Side-chain changes in a minibinder against a Photobacterium LysR-type protein

A loop proline, set beside a stretch of leucine-rich helical surface, was the most distinctive residue of the site. The target was an HTH lysR-type domain-containing protein from Photobacterium, possibly represented by only one domain, and the binder was an 80-residue helical minibinder. All structures were computer-generated, and effects on binding were predicted from them rather than measured.

Target sequence: MKLDDLRTLIAIAQQGSFRAAANALDIPPATLSRRLQRLEDTLGSQLVIRDSRNVALTPLGRITTSGVSRY

Starting binder: SRLLELLRRAIRGFVEILRAIGRGGDAERIESRYRSTRRTLRRIIRESSDDDPELAEVARSLLRLFRRGYRRALAARRRR

The two are predicted to dock like this:
């Protein structure tokens, strides 16, 4: 687990969308996705809800229903 | 490092707290776990502030995130 991965999670929570977080961190969206995936793998659980059936599993709840969607 | 391992455990614990809230788990046990997680984050902040200010800053940000997430999860549970 790296501090950059945790900073990625924090940016997603602060910005409310993956695109906005990638912009705020000045990294490509693909890089942001890889860092989040690495953190989830390290923690052994999903941190971001990816569909409605998996609703209760994230401190980032606001990004799962708001519009930047497909991630 | 030892503090980073404590941080990893705190994050994992918080995910389990949110899951427990979503399943309608015991409210007193959930709150006790949340207070323990908060105490761990504060310990990390205190012990890393001089030697690893980047870790301390991340831990502070997580503390704020966890408080917000916890309050939102509890509010959503009550509106059911």
């Amino acid at each position: 687990m790296k501090l950059d991965d945790l900073r990625t999670l924090i940016a997603i929570a602060q910005q409310g969308s993956f695109r906005a977080a990638a912009n705020a961190l000045d990294i490509p969206p693909a890089t942001l996705s890889r860092r989040l995936q690495r953190l989830e793998d390290t923690l052994g659980s999903q941190l971001v809800i990816r569909d409605s059936r998996n609703v209760a599993l994230t401190p980032l709840g606001r990004i799962t229903t708001s519009g930047v969607s497909r991630y | 490092s030892r503090l980073l391992e404590l941080l990893r455990r705190a994050i994992r614990g918080f995910v389990e707290i949110l899951r427990a809230i979503g399943r309608g788990g015991d409210a007193e046990r959930i709150e006790s776990r949340y207070r323990s997680t908060r105490r761990t984050l504060r310990r990390i902040i205190r012990e890393s502030s001089d030697d690893d200010p980047e870790l301390a800053e991340v831990a502070r940000s997580l503390l704020r995130l966890f408080r917000r997430g916890y309050r939102r999860a509890l509010a959503a549970r009550r509106r059911r």

At the start, binder helix 1 lay against target M1, L6, L43 and P59, while helix 3 met target L3, L6, R7, I10, A13 and L60. Each mutant was compared with its parent, the best design up to that point, and its changes were carried forward only where stated. All changes were in the binder.

With E54Y and S61W in helix 3, the binder was predicted to grip the target more loosely than the parent. E54 had grazed target L3 and R7, and S61 had rested on target I10. The mutant could not be placed reliably, perhaps because two large aromatic rings crowded this face.

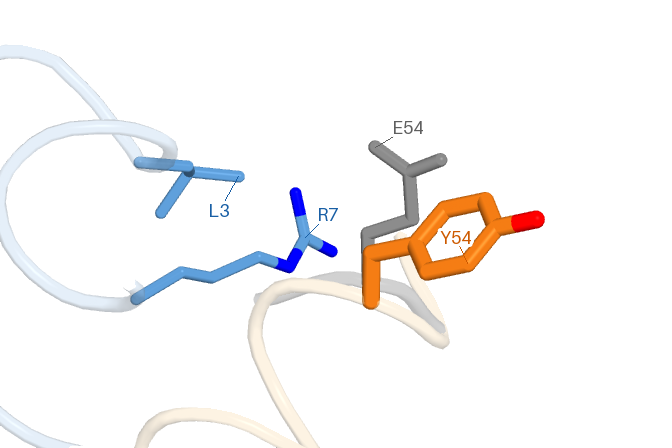
E54Y overlaid on the parent's pose, with the old side chain gray, the new one orange, and target L3 and R7 blue. Each close-up shows one of several predicted models, with close polar atoms joined by dashes; the text goes by what most predictions agree on, which may be fewer bonds.

When L4F, F14R and L18I were made in helix 1, predicted binding went down. L4 had brushed target M1 and L3, while F14 lightly and L18 more firmly had touched target P59. No dependable pose emerged. A charged arginine may have suited the nonpolar proline poorly, but its effect was not isolated.

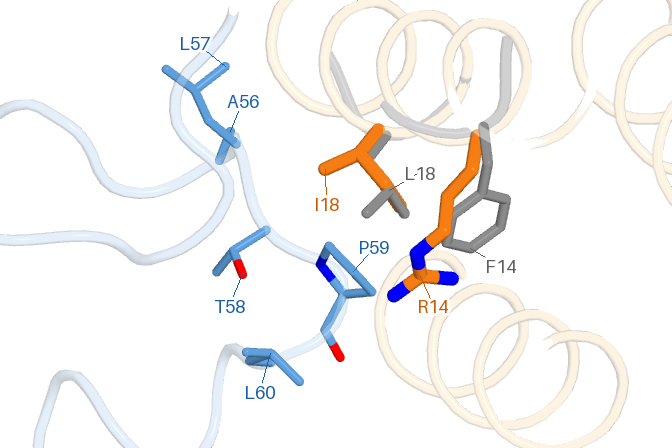
F14R and L18I overlaid on the parent's pose, beside target L57, P59 and L60.

Introducing R12Q and V15I raised predicted binding. Both helix 1 positions had made only marginal contact. Q12 now lay against target L43 and hydrogen-bonded to its backbone, while I15, one carbon larger than valine, packed against target S45, L47 and P59. Either closer fit could have contributed, and both changes were carried forward.

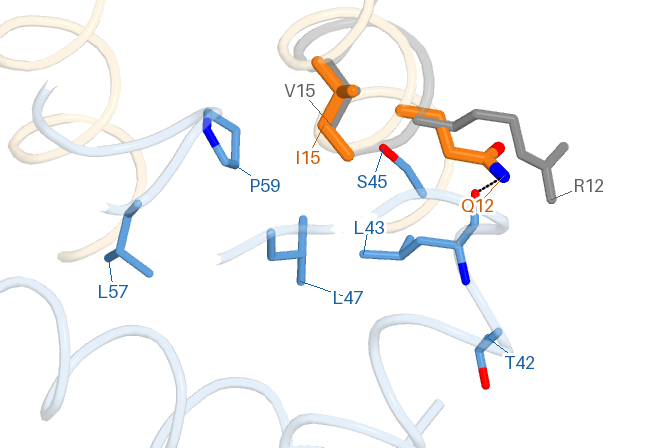
R12Q and V15I with target L43, S45, L47 and P59.

In silico, L18V with F66V lowered affinity. V18 still met target P59 and also reached target I63, but V66 in helix 3 lost the phenylalanine's contact with target L60. The binder shifted, gaining contacts through L7 and F14 while L4 and R8 left target M1 and I15 left target S45. Removing the large ring may have unseated it.

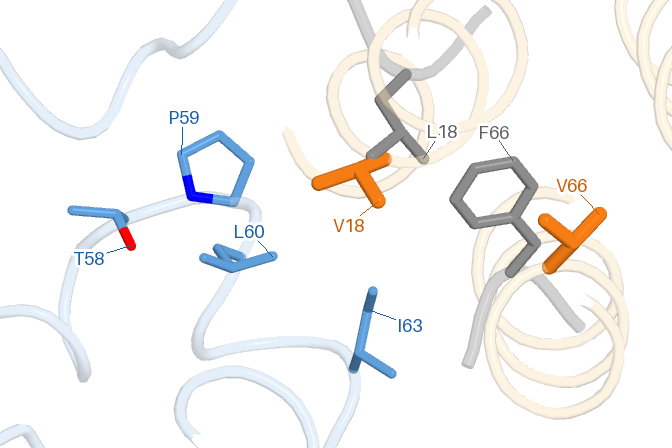
L18V and F66V with target P59, L60 and I63.

The predicted affinity conferred by R8H, I11A and E54V trailed far behind the parent's. R8 had lain on target M1 and I11 on target L6 and L43, with E54 just reaching target L3 and R7. The mutant had no convincing placement. Alanine was plausibly too small to span the two leucines, although the other changes could also have mattered.

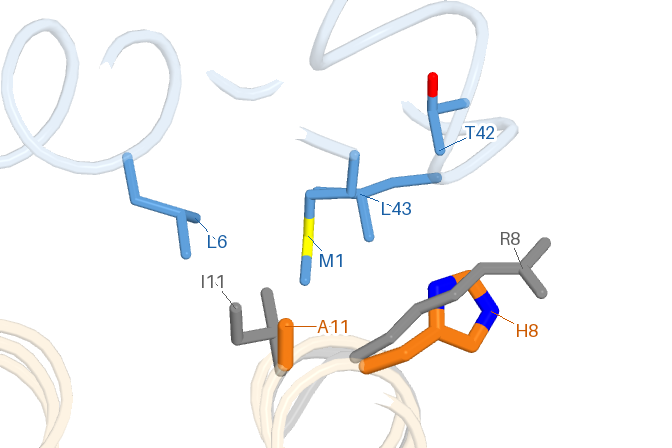
R8H and I11A overlaid on the parent's pose, near target M1, L6 and L43.

Once R8L and L62K were made, the modelled grip was looser than the parent's. The binder adopted a different pose, with L8 touching target L6 as well as M1. Whereas L62 had packed against target I10, K62 hydrogen-bonded to the backbone of target I63, T64 and S66. The cost of burying a charge against isoleucine may have driven the rearrangement.

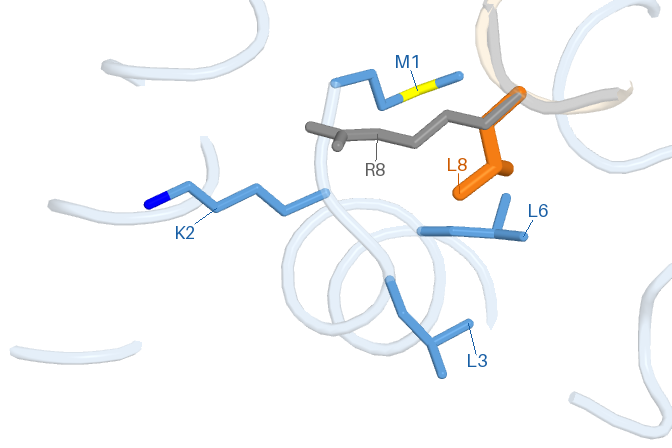
R8L with target M1, K2, L3 and L6, the parent overlaid on the mutant's pose.

When L18D, F66V and R72A were made, predicted binding fell sharply. L18 and F66 had covered target P59 and L60, respectively, and R72 in helix 3 had leaned on target G61 and R62. No trustworthy pose was found. Any relief of repulsion between the two arginines was probably outweighed by the loss of nonpolar cover over the loop.

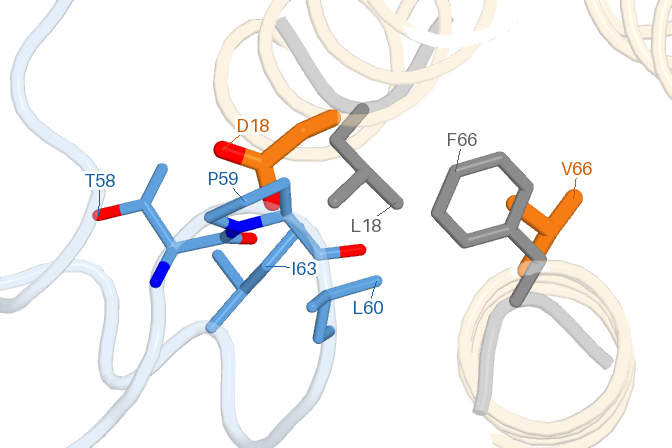
L18D and F66V overlaid on the parent's pose, near target P59, L60 and I63.

Introducing L7M and E54M greatly lowered predicted binding. L7 had only skimmed target M1 and L6, and E54 target L3 and R7, yet the mutant could not be positioned with confidence. Such light contacts did not explain so large a loss.

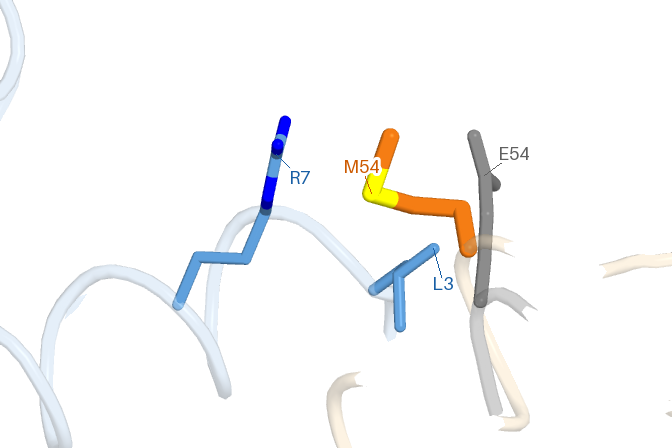
E54M with target L3 and R7.

In silico, L18F with V58A reduced affinity markedly. L18 had sat on target P59, and V58 in helix 3 on target L3 and L6. The mutant's pose was uncertain. Alanine may have left a gap over the leucines, or phenylalanine may have crowded the proline.

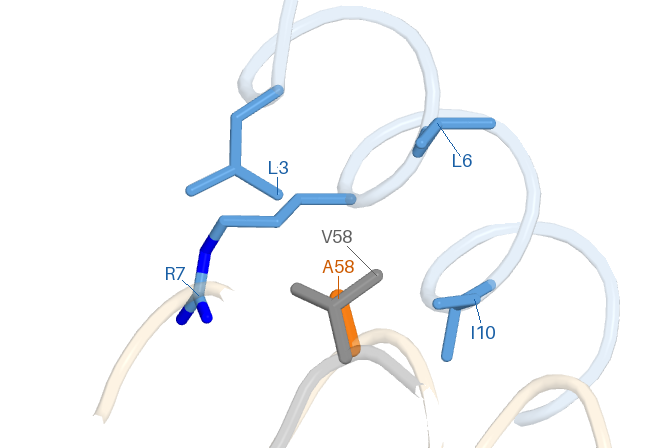
V58A with target L3, L6, R7 and I10.

The computed affinity with R8V, R19V and A73V fell far short of the parent's. R8 had contacted target M1 and R19 had hydrogen-bonded to target S45, whereas A73 in helix 3 had no regular partner. No reliable complex resulted. Valine lacks arginine's reach and is a poorer helix former than either residue it replaced, and both properties could have contributed.

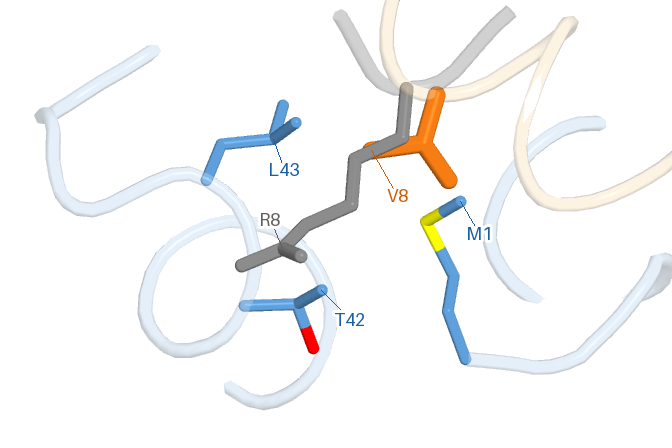
R8V with target M1, T42 and L43.

Once L7I, I11L and R64E were made, the binder was expected to grip more tightly than the parent. In helix 1, I7 turned a glancing contact with target L6 into steady packing, and L11 exchanged target L6 for L9 and L39 while keeping L43. Position 64 in helix 3 had no stable target contact before or after. Since leucine and isoleucine differ only in branching, a better match of shape was a plausible cause, though an indirect effect of E64 remained possible. All three changes were kept.

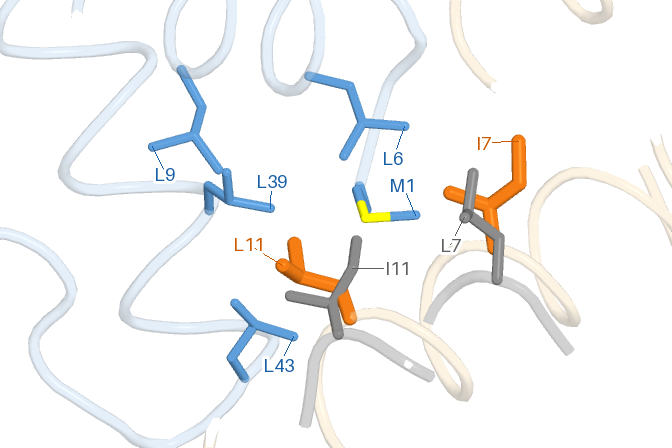
L7I and I11L with target L6, L9, L39 and L43.

When R19N and L65F were made, computed binding declined. The shorter N19 lost the hydrogen bond to target S45. In helix 3, F65 retained the leucine's contacts with target A13 and L60 but traded target I10 for L9, suggesting that a flat ring fitted this spot differently. The two effects could not be separated.

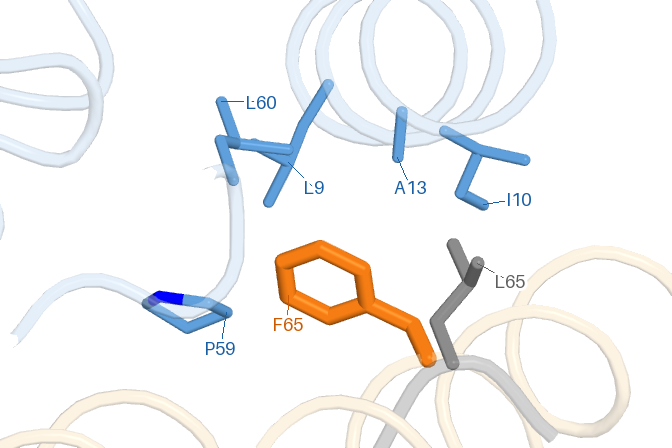
L65F with target L9, I10, A13 and L60.

Introducing I7V, L55F and G69V weakened predicted binding. V7 stayed on target L6, and in helix 3, F55 and V69 firmed up faint contacts with target L3 and L60, respectively. Binder I15 gained target P59, while binder L4 lost target M1. These contacts did not account for the result, and added packing was evidently no guarantee of improvement.

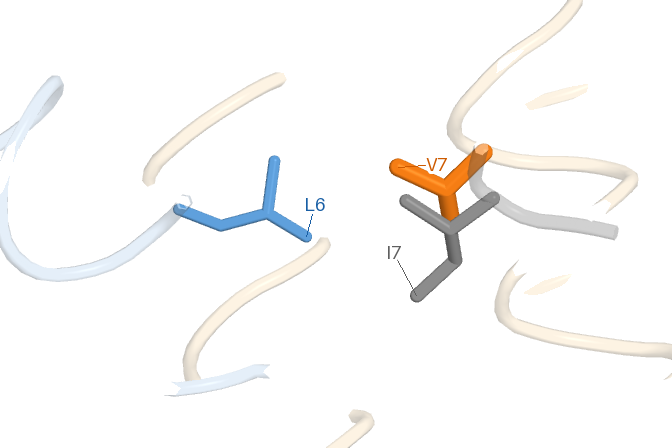
I7V beside target L6.

In silico, L55A with L65F lowered affinity substantially. Position 55 remained at the fringe of target L3. F65 kept target A13 and reached L57 but gave up I10 and L60. On helix 1, binder L4, I7 and L11 lost target M1, L6 and L9, respectively, so the changes in helix 3 appeared to disturb the fit of both helices.

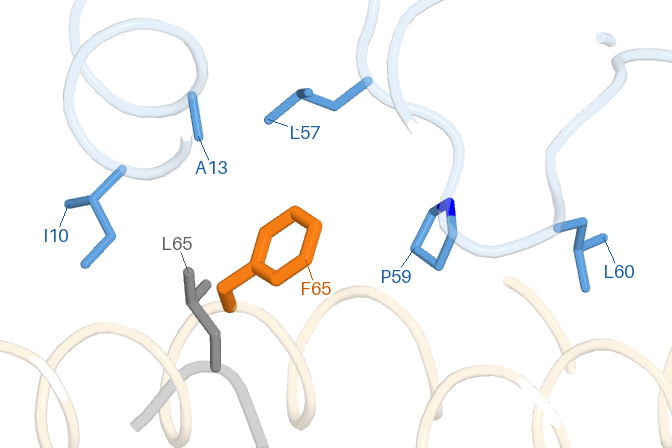
L65F with target I10, A13, L57 and L60.

The affinity predicted for R8Q, Q12M and R19L lagged far behind the parent's. R8 had rested on target M1 and T42, Q12 had hydrogen-bonded to the backbone of target L43, and R19 to target S45. The mutant could not be docked convincingly. Methionine and leucine side chains cannot donate hydrogen bonds, which may have left this edge of helix 1 poorly anchored.

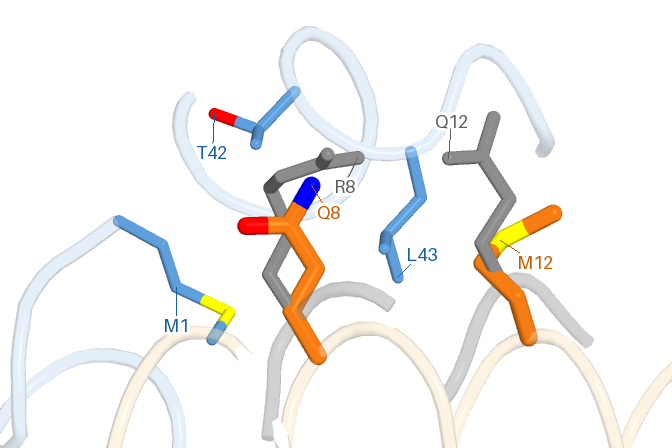
R8Q and Q12M with target M1, T42 and L43.

Once L18V and E54D were made, the predicted grip was tighter than the parent's. V18 remained on target P59. E54 had by now formed a salt bridge with target R7, and the shorter D54 preserved it while also packing against that arginine. Binder F14 and I15 gained target P59 and binder V58 gained target I10, although R19 lost its hydrogen bond to target S45. The smaller side chains may have let their neighbours settle closer. Both changes were retained.

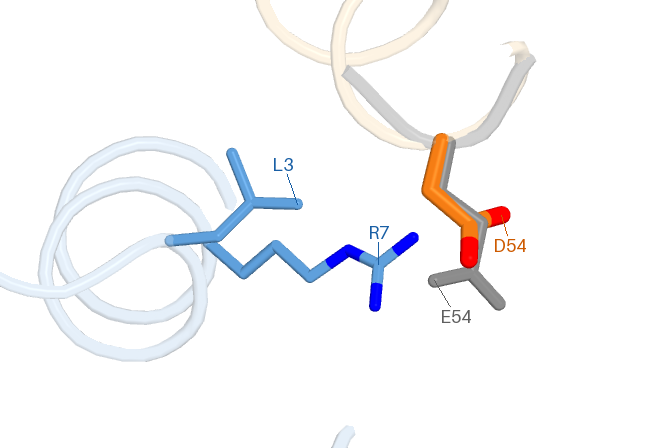
E54D with target L3 and R7.

When L55A and L62M were made in helix 3, modelled binding dropped steeply. L55 had packed against target L3 in this parent, but A55 scarcely reached it. M62 kept target I10 and added L6. Elsewhere, binder L4 met target L3 and R19 regained target S45, while Q12 and L65 stopped packing against target L43 and Q14, respectively. Lost bulk at position 55 was a possible cause, since both mutants containing L55A fared far worse, but it was never tested alone.

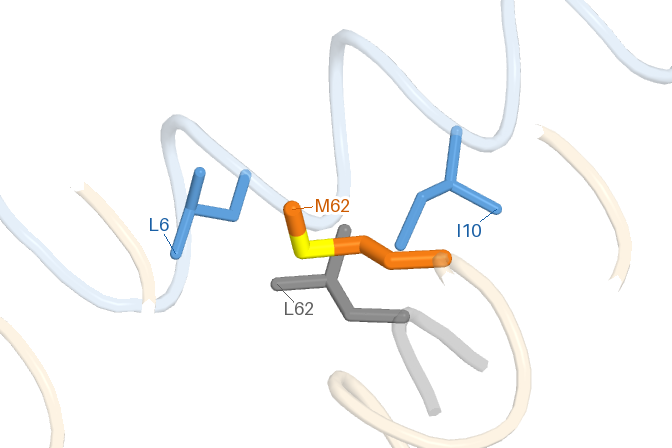
L62M with target L6 and I10.

The best design overall carried L7I, I11L, R12Q, V15I, L18V, E54D and R64E. It was predicted to bind far better than the starting binder, and its interface was modelled with confidence.

Final binder: SRLLELIRRALQGFIEIVRAIGRGGDAERIESRYRSTRRTLRRIIRESSDDDPDLAEVARSLLELFRRGYRRALAARRRR

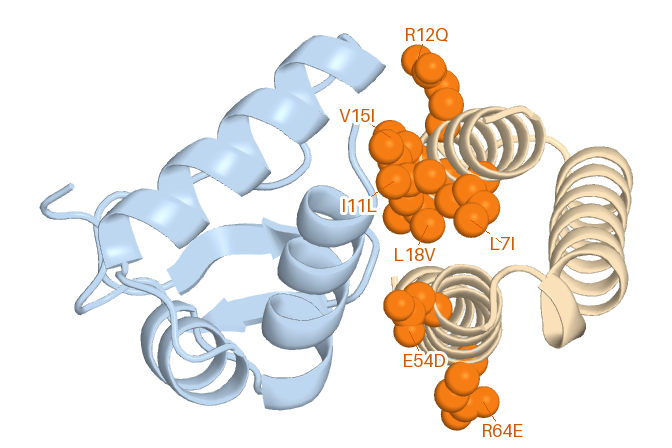
The whole final complex, with the target pale blue, the binder pale orange and side chains that differ from the start as orange spheres.

Taken together, the predictions favored closely fitted nonpolar side chains on two helices, with a few polar anchors. Because every mutant combined changes, the preferences at single positions remained inferences. On binder helix 1, they favored isoleucine at 7 against target L6, leucine at 11 against target L9, L39 and L43, and F14, I15 and V18 around target P59. On helix 3, they favored L55 and V58 over target L3, a cluster of V58, S61, L62 and L65 around target I10, and the ring of F66 on target L60.

The favored polar residues were glutamine at 12 for the backbone of target L43, aspartate at 54 for target R7, and long arginines at 8, along target M1 and T42, and at 72, by the backbone of target L60. The hydrogen bond from binder R19 appeared dispensable. The predictions disfavored mutants with alanine at 11, 55 or 58, valine at 66, a charge at 14, 18 or 62, an uncharged residue at 54, or an aromatic ring at 18, 61 or 65.